# Side-chain swaps in a minibinder for elongation factor 1-beta

A lone tryptophan sits on the beta sheet of elongation factor 1-beta from Thermoprotei, among aliphatic and positively charged side chains. This surface and the neighbouring C-terminal strand form the target site for a 68-residue minibinder.

Target sequence: MVAMGRVVAIVRVLPEDVETPPERIIDAIKRSLPPETYEVLKTRVEPVAFGINAVYVWIAMPEDIEGGTSDLERRLTEAPGVSQIDVVSVSRLIE

Starting binder sequence: SALLEKVRDKDGRTVFKVSELDDNDEAYYVRVDGDNLEIWMSIDSPKPEVNKVFSPETVADIRELNAA

This is the structural model for those sequences.
Amino acid sequence: MVAMGRVVAIVRVLPEDVETPPERIIDAIKRSLPPETYEVLKTRVEPVAFGINAVYVWIAMPEDIEGGTSDLERRLTEAPGVSQIDVVSVSRLIE
Amino acid sequence: SALLEKVRDKDGRTVFKVSELDDNDEAYYVRVDGDNLEIWMSIDSPKPEVNKVFSPETVADIRELNAA
């Protein structure tokens, strides 16, 4: 039996309220993702303009998940405090 | 752990980008040439990197994606 691997989606997340600390956005994201399916591997906070901080998250998920990143995107968009998300890339994870 | 992505160079040729999760922005670019892997630190560099050794797992993943 061939074990299926994982991919990593890098997602840029913009906050709904610039006064919300990035740490709270990250916590909201982690709570919004079922841990049996998604694993947050890495986060970065990056200033993008005029007091706005983007949060980049590296999220591991099954390579063969139905719909690709669609379910992930829906969950991230619904996470408290998230205004907008953008999937930057999807790469195979070598473990 | 590392990330493997299939990309194109400026001439449209298939290249595999290999990067480390734990190591900032260090990435290697790999082209498959028969039984050989040619490795560069820049997608358009004229000279391959001769000192980089990938794990057998990484090599296997590259060859699998190249054959797909």
């Amino acid at each position: 039996m061939v074990a299926m691997g994982r991919v990593v989606a890098i997602v840029r997340v913009l906050p709904e309220d610039v006064e919300t600390p990035p740490e709270r956005i990250i916590d909201a994201i982690k709570r919004s993702l079922p841990p049996e399916t998604y694993e947050v591997l890495k986060t970065r906070v990056e200033p993008v303009a005029f007091g706005i901080n983007a949060v980049y998250v590296w999220i591991a998920m099954p390579e063969d998940i139905e719909g690709g990143t669609s379910d992930l995107e829906r969950r991230l968009t619904e996470a408290p405090g998230v205004s907008q998300i953008d999937v930057v890339s999807v790469s195979r994870l070598i473990e | 752990s590392a990330l493997l992505e299939k990309v194109r160079d400026k001439d449209g040729r298939t290249v595999f980008k290999v990067s480390e999760l734990d190591d900032n922005d260090e990435a290697y670019y790999v082209r498959v040439d028969g039984d050989n892997l040619e490795i560069w630190m820049s997608i358009d560099s004229p000279k391959p990197e001769v000192n980089k050794v990938f794990s057998p797992e990484t090599v296997a993943d590259i060859r699998e994606l190249n054959a797909a």

All structures and outcomes here are computed, so each verdict reflects a prediction and not a laboratory measurement. Each candidate is made from, and compared with, the baseline, meaning the best design so far. Its swaps carry forward only if it becomes the new baseline.

## 1. Leucine 3 to glutamate

Leu3, in the binder's first strand, rests against the target's Val8 and Leu93. The change to glutamate is predicted to hurt binding severely.

The candidate has no reliable placement on the target, so its contacts cannot be read. A charged carboxylate is probably a poor substitute for a leucine fitted between two nonpolar side chains. The starting design remains the baseline.

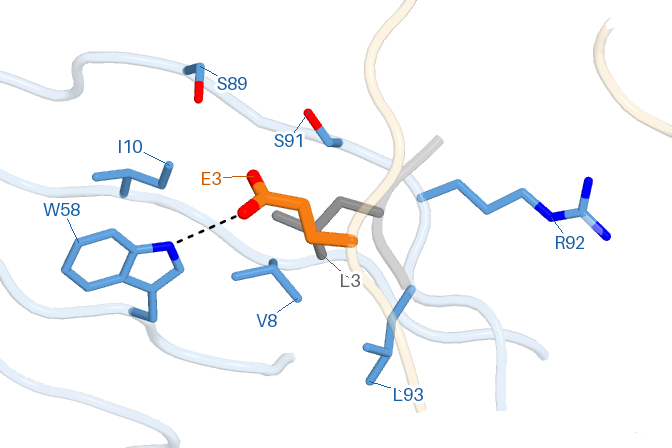
Leucine 3 to glutamate, with the old side chain in gray, the new one in orange, and target residues including Val8, Trp58 and Leu93 in blue. Dashes in these pictures mark polar contacts in a single prediction; some don't hold up in repeat predictions, and the text doesn't count them.

## 2. Asparagine 24 to aspartate and tryptophan 40 to tyrosine

Binder Asn24 lies in a loop and Trp40 in the fourth strand, and neither keeps up a contact with the target. As a result of the two swaps, predicted affinity increases.

Asp24 forms salt bridges with the target's Lys42 and Arg44, while Tyr40 stays out of the interface. A negative charge beside two basic residues is the likelier explanation, although neither swap is tested alone. Both carry forward in the new baseline.

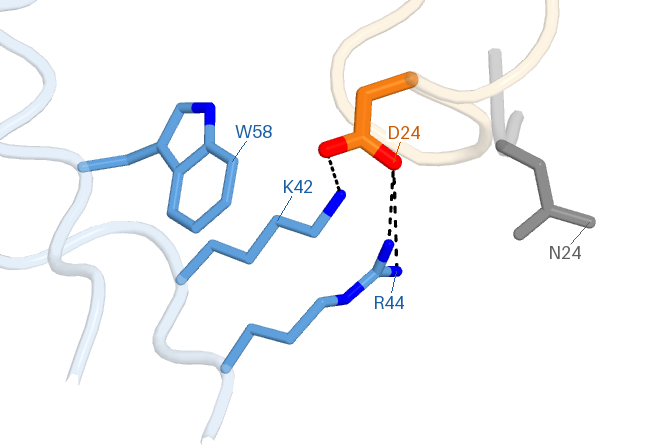
Asparagine 24 to aspartate, shown with target Lys42, Arg44 and Trp58.

## 3. Aspartate 25 to glycine

Asp25, the next residue in that binder loop, has no lasting hold on the target. With glycine here, the binder is expected to bind much as before.

Gly25 makes no consistent contact either, which suggests that the lost side chain contributes little in this baseline. The swap is not kept.

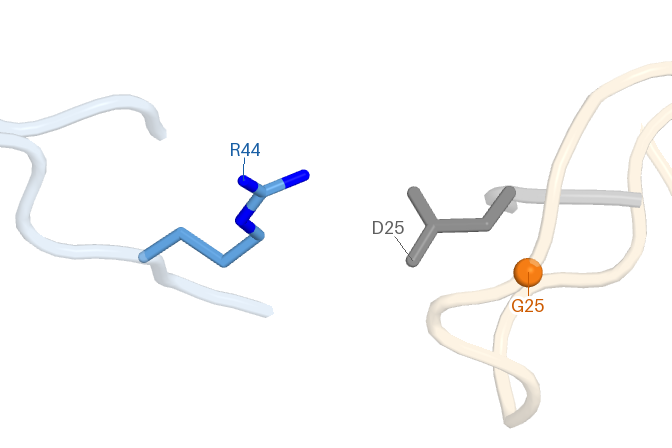
Aspartate 25 to glycine, shown with target Arg44.

## 4. Alanine 2 to leucine and leucine 3 to aspartate

In the binder's first strand, Ala2 lies against target Ile94 and shares a backbone hydrogen bond with it, while Leu3 meets target Val8 and Leu93. For this pair of swaps, the computed call is binding greatly weakened relative to the baseline.

No dependable bound structure emerges. The two effects cannot be separated, but an acid at position 3 is damaging on its own in candidate 1, so the aspartate may be enough to explain the loss. Neither swap is kept.

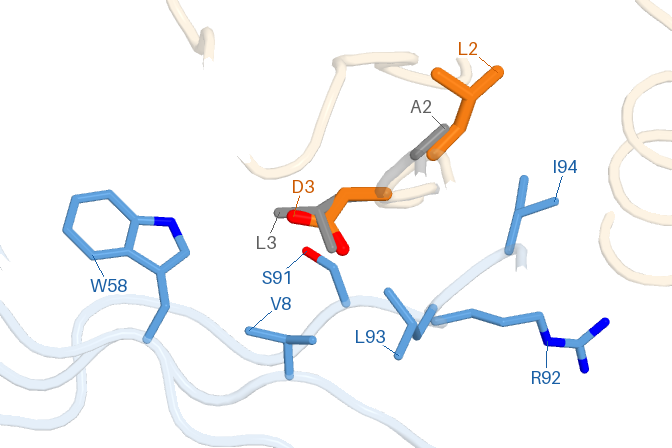
Alanine 2 to leucine and leucine 3 to aspartate, overlaid on the baseline pose near target Val8, Leu93 and Ile94.

## 5. Leucine 4 to tyrosine

Binder Leu4 pairs its backbone with that of target Arg92, and its side chain leans on Arg92 and Ile94. The swap to tyrosine is predicted to render the binder far less potent at binding the target.

The modelled complex is too uncertain to show new contacts. Leucine can nestle against an isoleucine and the hydrocarbon stem of an arginine, and a long, rigid ring may not fit there without straining the strand pairing. Leu4 stays.

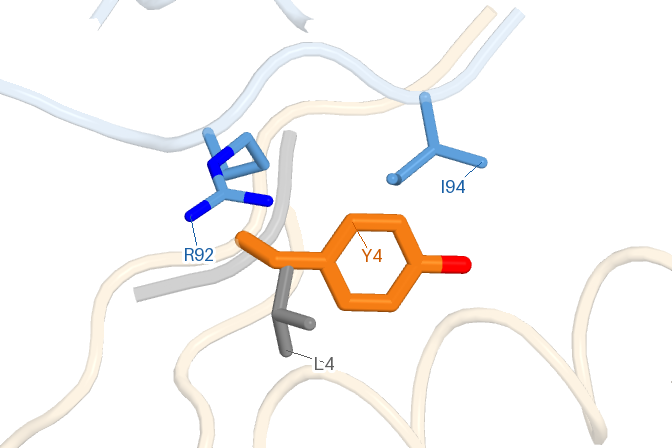
Leucine 4 to tyrosine, shown with target Arg92 and Ile94.

## 6. Alanine 2 to phenylalanine

This candidate puts a large ring in place of the methyl group of binder Ala2, which touches and hydrogen-bonds to target Ile94. The change is neutral for predicted binding.

Phe2 keeps both the backbone bond and the contact with Ile94, but Thr58 in the binder's helix loses its own contact with that residue. The ring may simply trade one nonpolar contact for another. The baseline is unchanged.

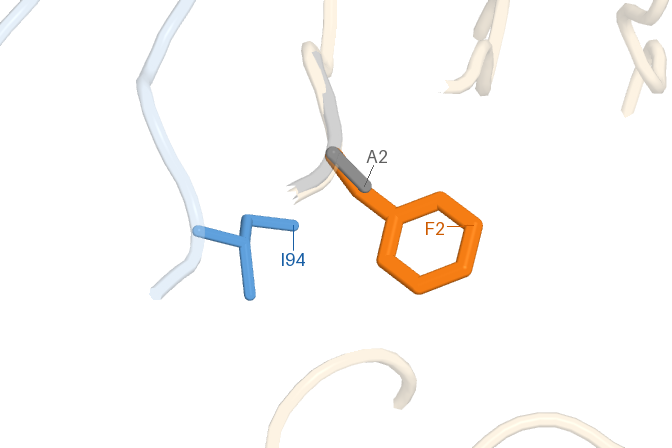
Alanine 2 to phenylalanine, shown with target Ile94.

## 7. Leucine 4 to lysine and aspartate 24 to serine

Binder Leu4 sits against target Arg92 and Ile94, and binder Asp24 pairs with the charges of target Lys42 and Arg44. As a result of replacing both, computed affinity falls steeply.

The binder finds no convincing position on the target. Lysine would bring a positive charge beside Arg92 in place of a well-fitted leucine, and serine cannot form salt bridges. Either could be costly, and this candidate does not divide the blame. Both swaps are dropped.

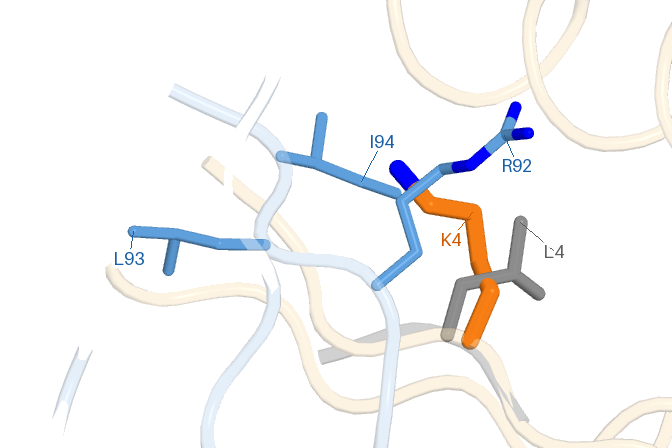
Leucine 4 to lysine, overlaid on the baseline pose beside target Arg92, Leu93 and Ile94.

## 8. Leucine 4 to phenylalanine

Phenylalanine preserves the nonpolar character of binder Leu4, next to target Arg92 and Ile94, but adds a flat ring. With this swap, the binder is expected to bind far less avidly.

Its placement is again unresolved. Since phenylalanine lacks tyrosine's hydroxyl and also fares badly, the trouble probably lies in the size or shape of the ring. The baseline keeps leucine.

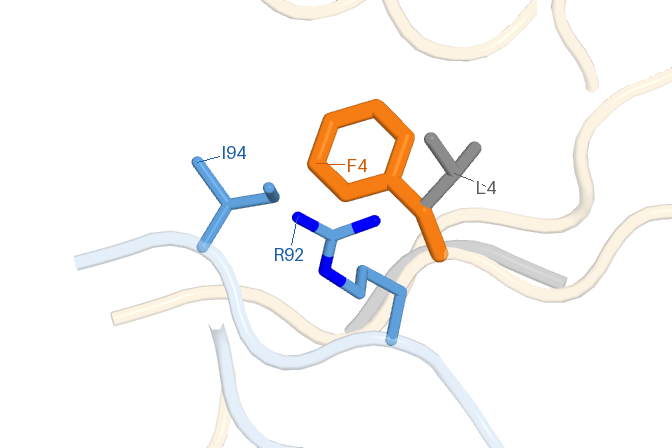
Leucine 4 to phenylalanine, shown with target Arg92 and Ile94.

## 9. Leucine 21 to aspartate

Leu21 reaches from a binder loop to the target's Leu41 and Trp58, and also makes a backbone hydrogen bond to target Lys42. For aspartate, the prediction is binding much weakened relative to the baseline.

There is no trustworthy complex to inspect. A short, charged side chain presumably cannot cover the leucine and tryptophan as Leu21 does, and would be costly to remove from water. The swap is discarded.

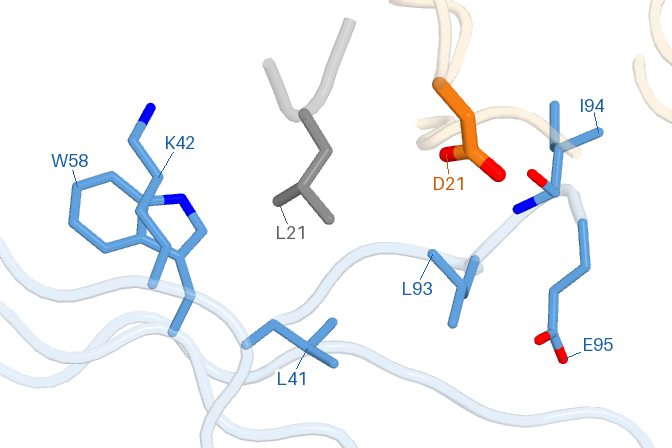
Leucine 21 to aspartate, overlaid on the baseline pose near target Leu41, Lys42 and Trp58.

## 10. Leucine 3 to isoleucine

Binder Leu3, the partner of target Val8 and Leu93, is exchanged for its isomer. In the calculation, isoleucine renders the binder much less potent at binding the target.

No well-defined binding mode is found. Isoleucine is similarly hydrophobic and generally suits strands, but it branches one carbon closer to the backbone. The inference is that this spot depends on leucine's particular shape, and Leu3 stays.

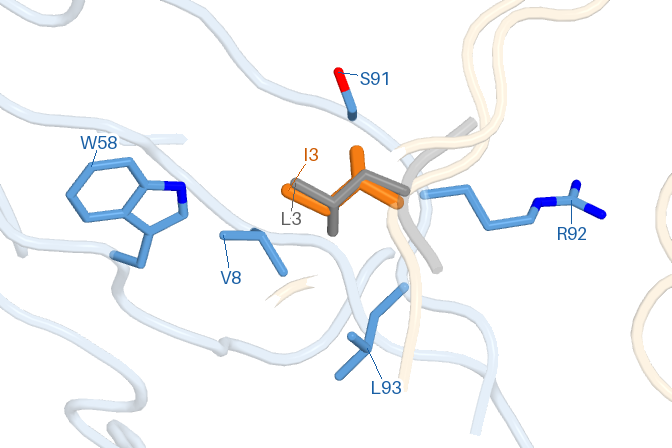
Leucine 3 to isoleucine, shown with target Val8, Trp58 and Leu93.

## 11. Leucine 21 to tyrosine

An aromatic side chain replaces binder Leu21 where it lies on target Leu41 and Trp58. The change hurts modelled binding badly.

Aromatic rings often pair well with tryptophan, yet this candidate settles into no reliable pose. Taken with the aspartate result, this suggests that the patch needs a medium-sized nonpolar side chain. Leu21 is retained.

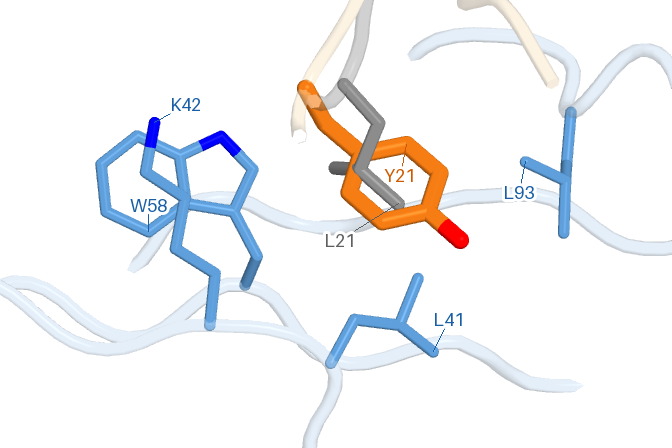
Leucine 21 to tyrosine, shown with target Leu41, Lys42 and Trp58.

## 12. Glutamate 5 to histidine

Glu5, further along the binder's first strand, only grazes target Ser89, Val90 and Ser91. After the swap to histidine, predicted affinity holds.

His5 lies against Ser91 and hydrogen-bonds to it. That bond may do little more than replace bonds to water, a reminder that an added contact need not improve a design. The baseline keeps Glu5.

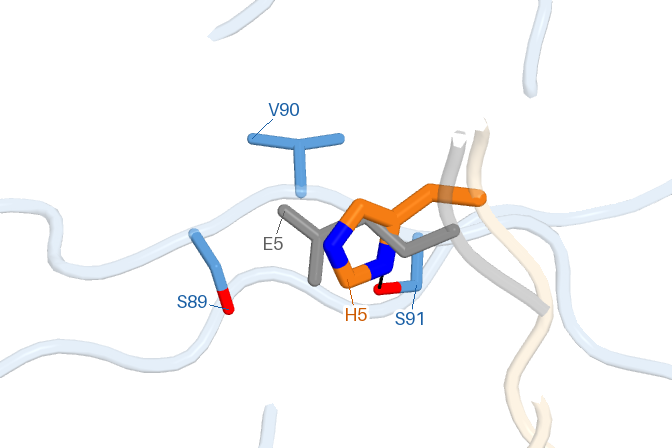
Glutamate 5 to histidine, shown with target Ser89, Val90 and Ser91.

## 13. Serine 1 to glycine

The binder's N-terminal Ser1 brushes target Leu93, Ile94 and Glu95. With glycine, the binder may well bind less avidly, according to the prediction.

Gly1 retains only a glancing contact with Ile94. The lost contacts are faint and hardly explain the result alone, so added flexibility just before the pairing strand may contribute. Ser1 stays.

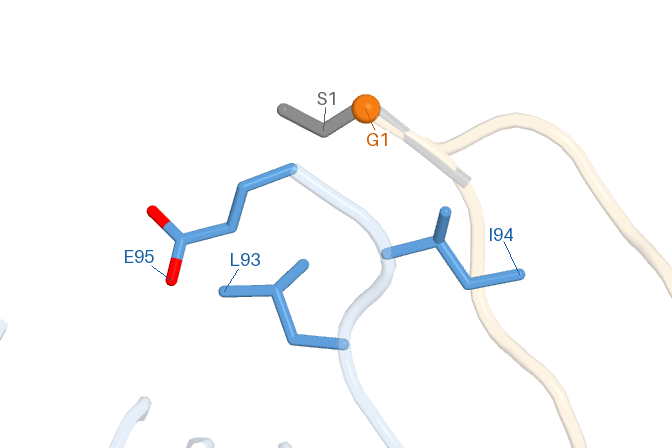
Serine 1 to glycine, shown with target Leu93, Ile94 and Glu95.

## 14. Aspartate 61 to lysine

In the baseline, Asp61 on the binder's helix forms a salt bridge with target Arg92 and touches target Ile94. For this charge reversal, the computed call is binding essentially unchanged.

Lys61 still touches Ile94, but it puts a positive charge near Arg92, and binder Glu64 also loses its salt bridge to that arginine. The contacts do not explain why this is tolerated, though exposed salt bridges are often worth little. The swap is not adopted.

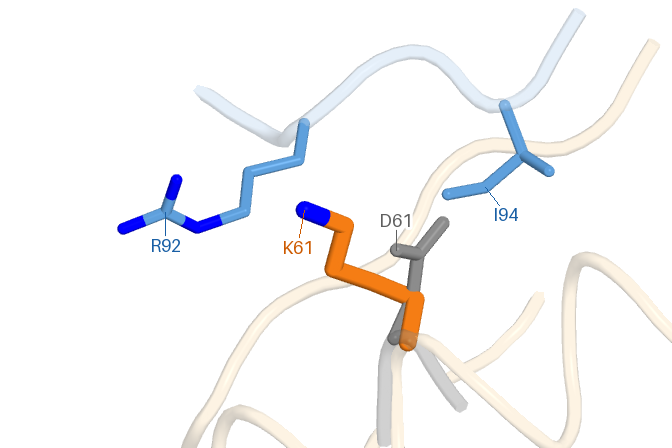
Aspartate 61 to lysine, shown with target Arg92 and Ile94.

## 15. Glutamate 5 to phenylalanine

Binder Glu5, in light contact with target Ser89, Val90 and Ser91, gives way to a nonpolar ring. Phenylalanine is expected to make the binder far less potent at binding the target.

The candidate cannot be placed with any certainty, and the slight contacts of Glu5 do not account for so large a loss. Since histidine is tolerated, the position may need a polar side chain beside the two serines. Glu5 remains.

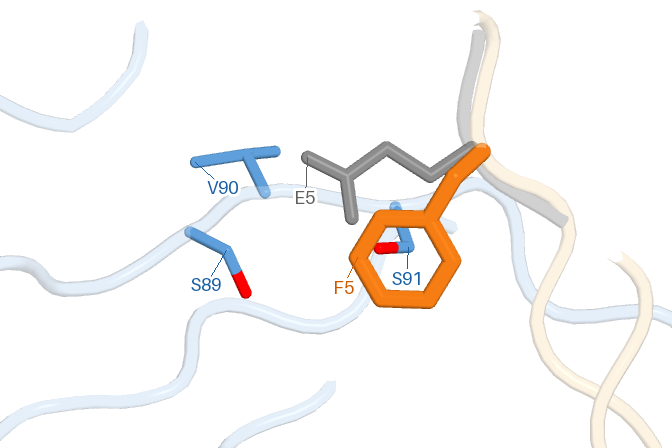
Glutamate 5 to phenylalanine, shown with target Ser89, Val90 and Ser91.

## 16. Aspartate 61 to glutamine

A longer, neutral amide replaces binder Asp61, which pairs with the charge of target Arg92 and rests on target Ile94. The change helps predicted binding.

Gln61 hydrogen-bonds to Arg92 and stays against Ile94, while binder Ala2 no longer nestles against Ile94. The contacts offer no clear reason for the gain. Glutamine suits a helix better than aspartate, and it avoids the repulsion that may cancel the same advantage for lysine. This candidate becomes the baseline.

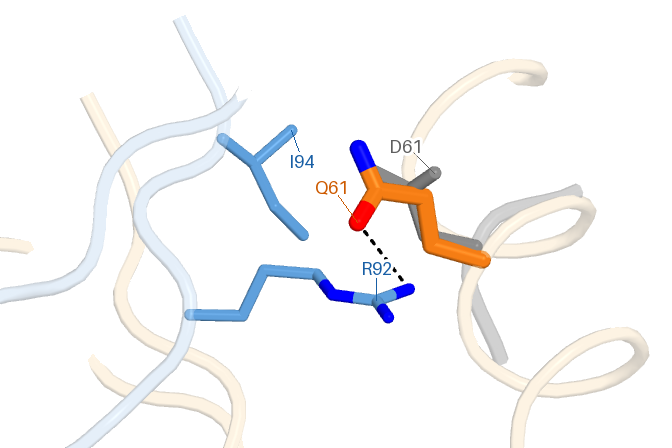
Aspartate 61 to glutamine, shown with target Arg92 and Ile94.

## 17. Glutamine 61 to alanine

Binder Gln61, bonded to target Arg92 and touching target Ile94, is trimmed to a methyl side chain. With alanine in place, computed affinity holds.

Ala61 still reaches Ile94 but has no bond to Arg92. Elsewhere in the binder, Ala2 regains its close contact with Ile94 and Leu65 loses its contact with Arg92. The hydrogen bond therefore seems dispensable, and an uncharged, helix-friendly residue may be what counts. Gln61 stays in the baseline.

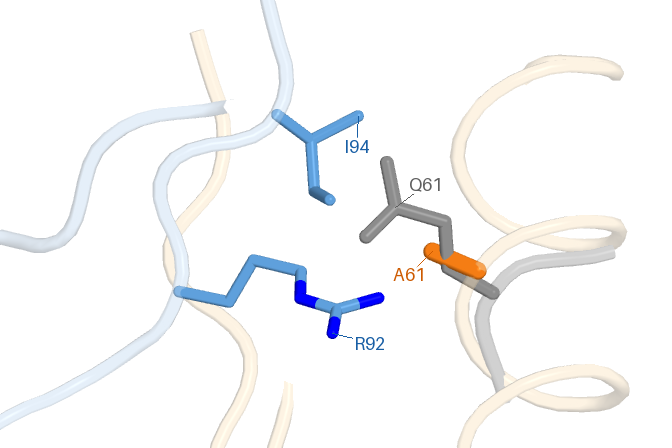
Glutamine 61 to alanine, shown with target Arg92 and Ile94.

## 18. Alanine 2 to serine and leucine 3 to phenylalanine

Binder Ala2 now holds target Ile94 only through its backbone hydrogen bond, and Leu3 lies against target Val8 and Leu93. With both swaps, the binder is predicted to bind much less avidly.

Ser2 keeps the backbone bond, and Phe3 touches target Trp58 as well as Val8 and Leu93, so lost contacts are not the explanation. The sensitivity of position 3 hints that the ring fits poorly, but serine may share responsibility. Neither swap is kept.

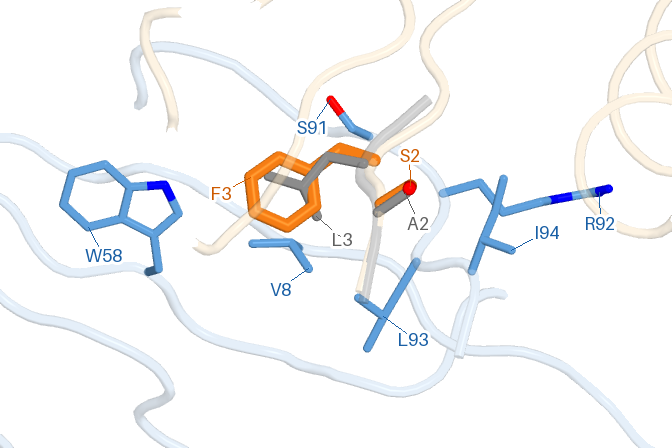
Alanine 2 to serine and leucine 3 to phenylalanine, shown with target Val8, Trp58, Leu93 and Ile94.

## 19. Alanine 2 to threonine

Binder Ala2, joined backbone to backbone with target Ile94, is replaced by a small, branched residue. For threonine, the computed call is binding improved relative to the baseline.

Thr2 preserves the hydrogen bond and restores close contact with Ile94. Threonine favors strands, and it is probably large enough to reach Ile94 without displacing binder Thr58, as phenylalanine appears to do. The swap carries forward.

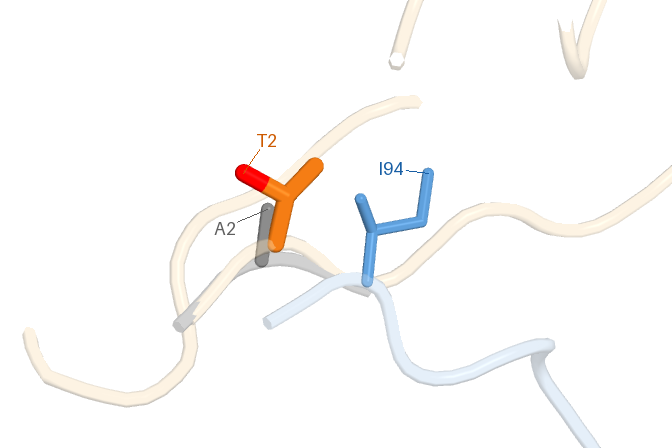
Alanine 2 to threonine, shown with target Ile94.

## The resulting design and what the target favors

Candidate 19 is the best design overall, with a confidently modelled interface and predicted binding far better than that of the start. It carries alanine 2 to threonine, asparagine 24 to aspartate, tryptophan 40 to tyrosine and aspartate 61 to glutamine.

Final binder sequence: STLLEKVRDKDGRTVFKVSELDDDDEAYYVRVDGDNLEIYMSIDSPKPEVNKVFSPETVAQIRELNAA

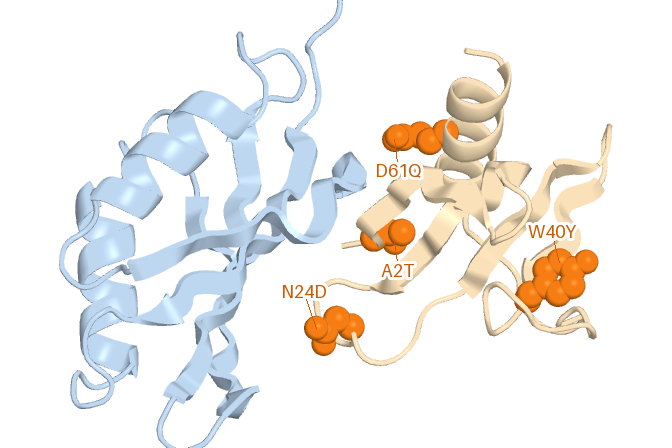
The whole final complex, with the target in pale blue, the binder in pale orange and the side chains that differ from the start as orange spheres.

The predictions favor a binder whose first strand pairs with the target's C-terminal strand, through backbone bonds from position 2 to Ile94 and from position 4 to Arg92. Three binder leucines appear to carry the interface: Leu3 on target Val8, Leu4 on target Ile94, and Leu21 on target Leu41 and Trp58. Every candidate that replaces one of them ranks far lower.

Around this core, the predictions favor threonine at binder position 2 and an uncharged, helix-friendly residue at 61, both against target Ile94. They also favor the design with aspartate at 24, facing target Lys42 and Arg44, although that swap only appears together with Tyr40. In the final model, binder Asp25 also pairs with target Arg44, while the helix sets Glu57 and Thr58 against target Ile94, and Glu64 and Leu65 against target Arg92.

The predictions argue against charges or aromatic rings at any of the three leucines, and against even isoleucine at binder position 3. Position 5 is best kept polar, as glutamate or histidine and not phenylalanine, and position 1 fares better as serine than as glycine.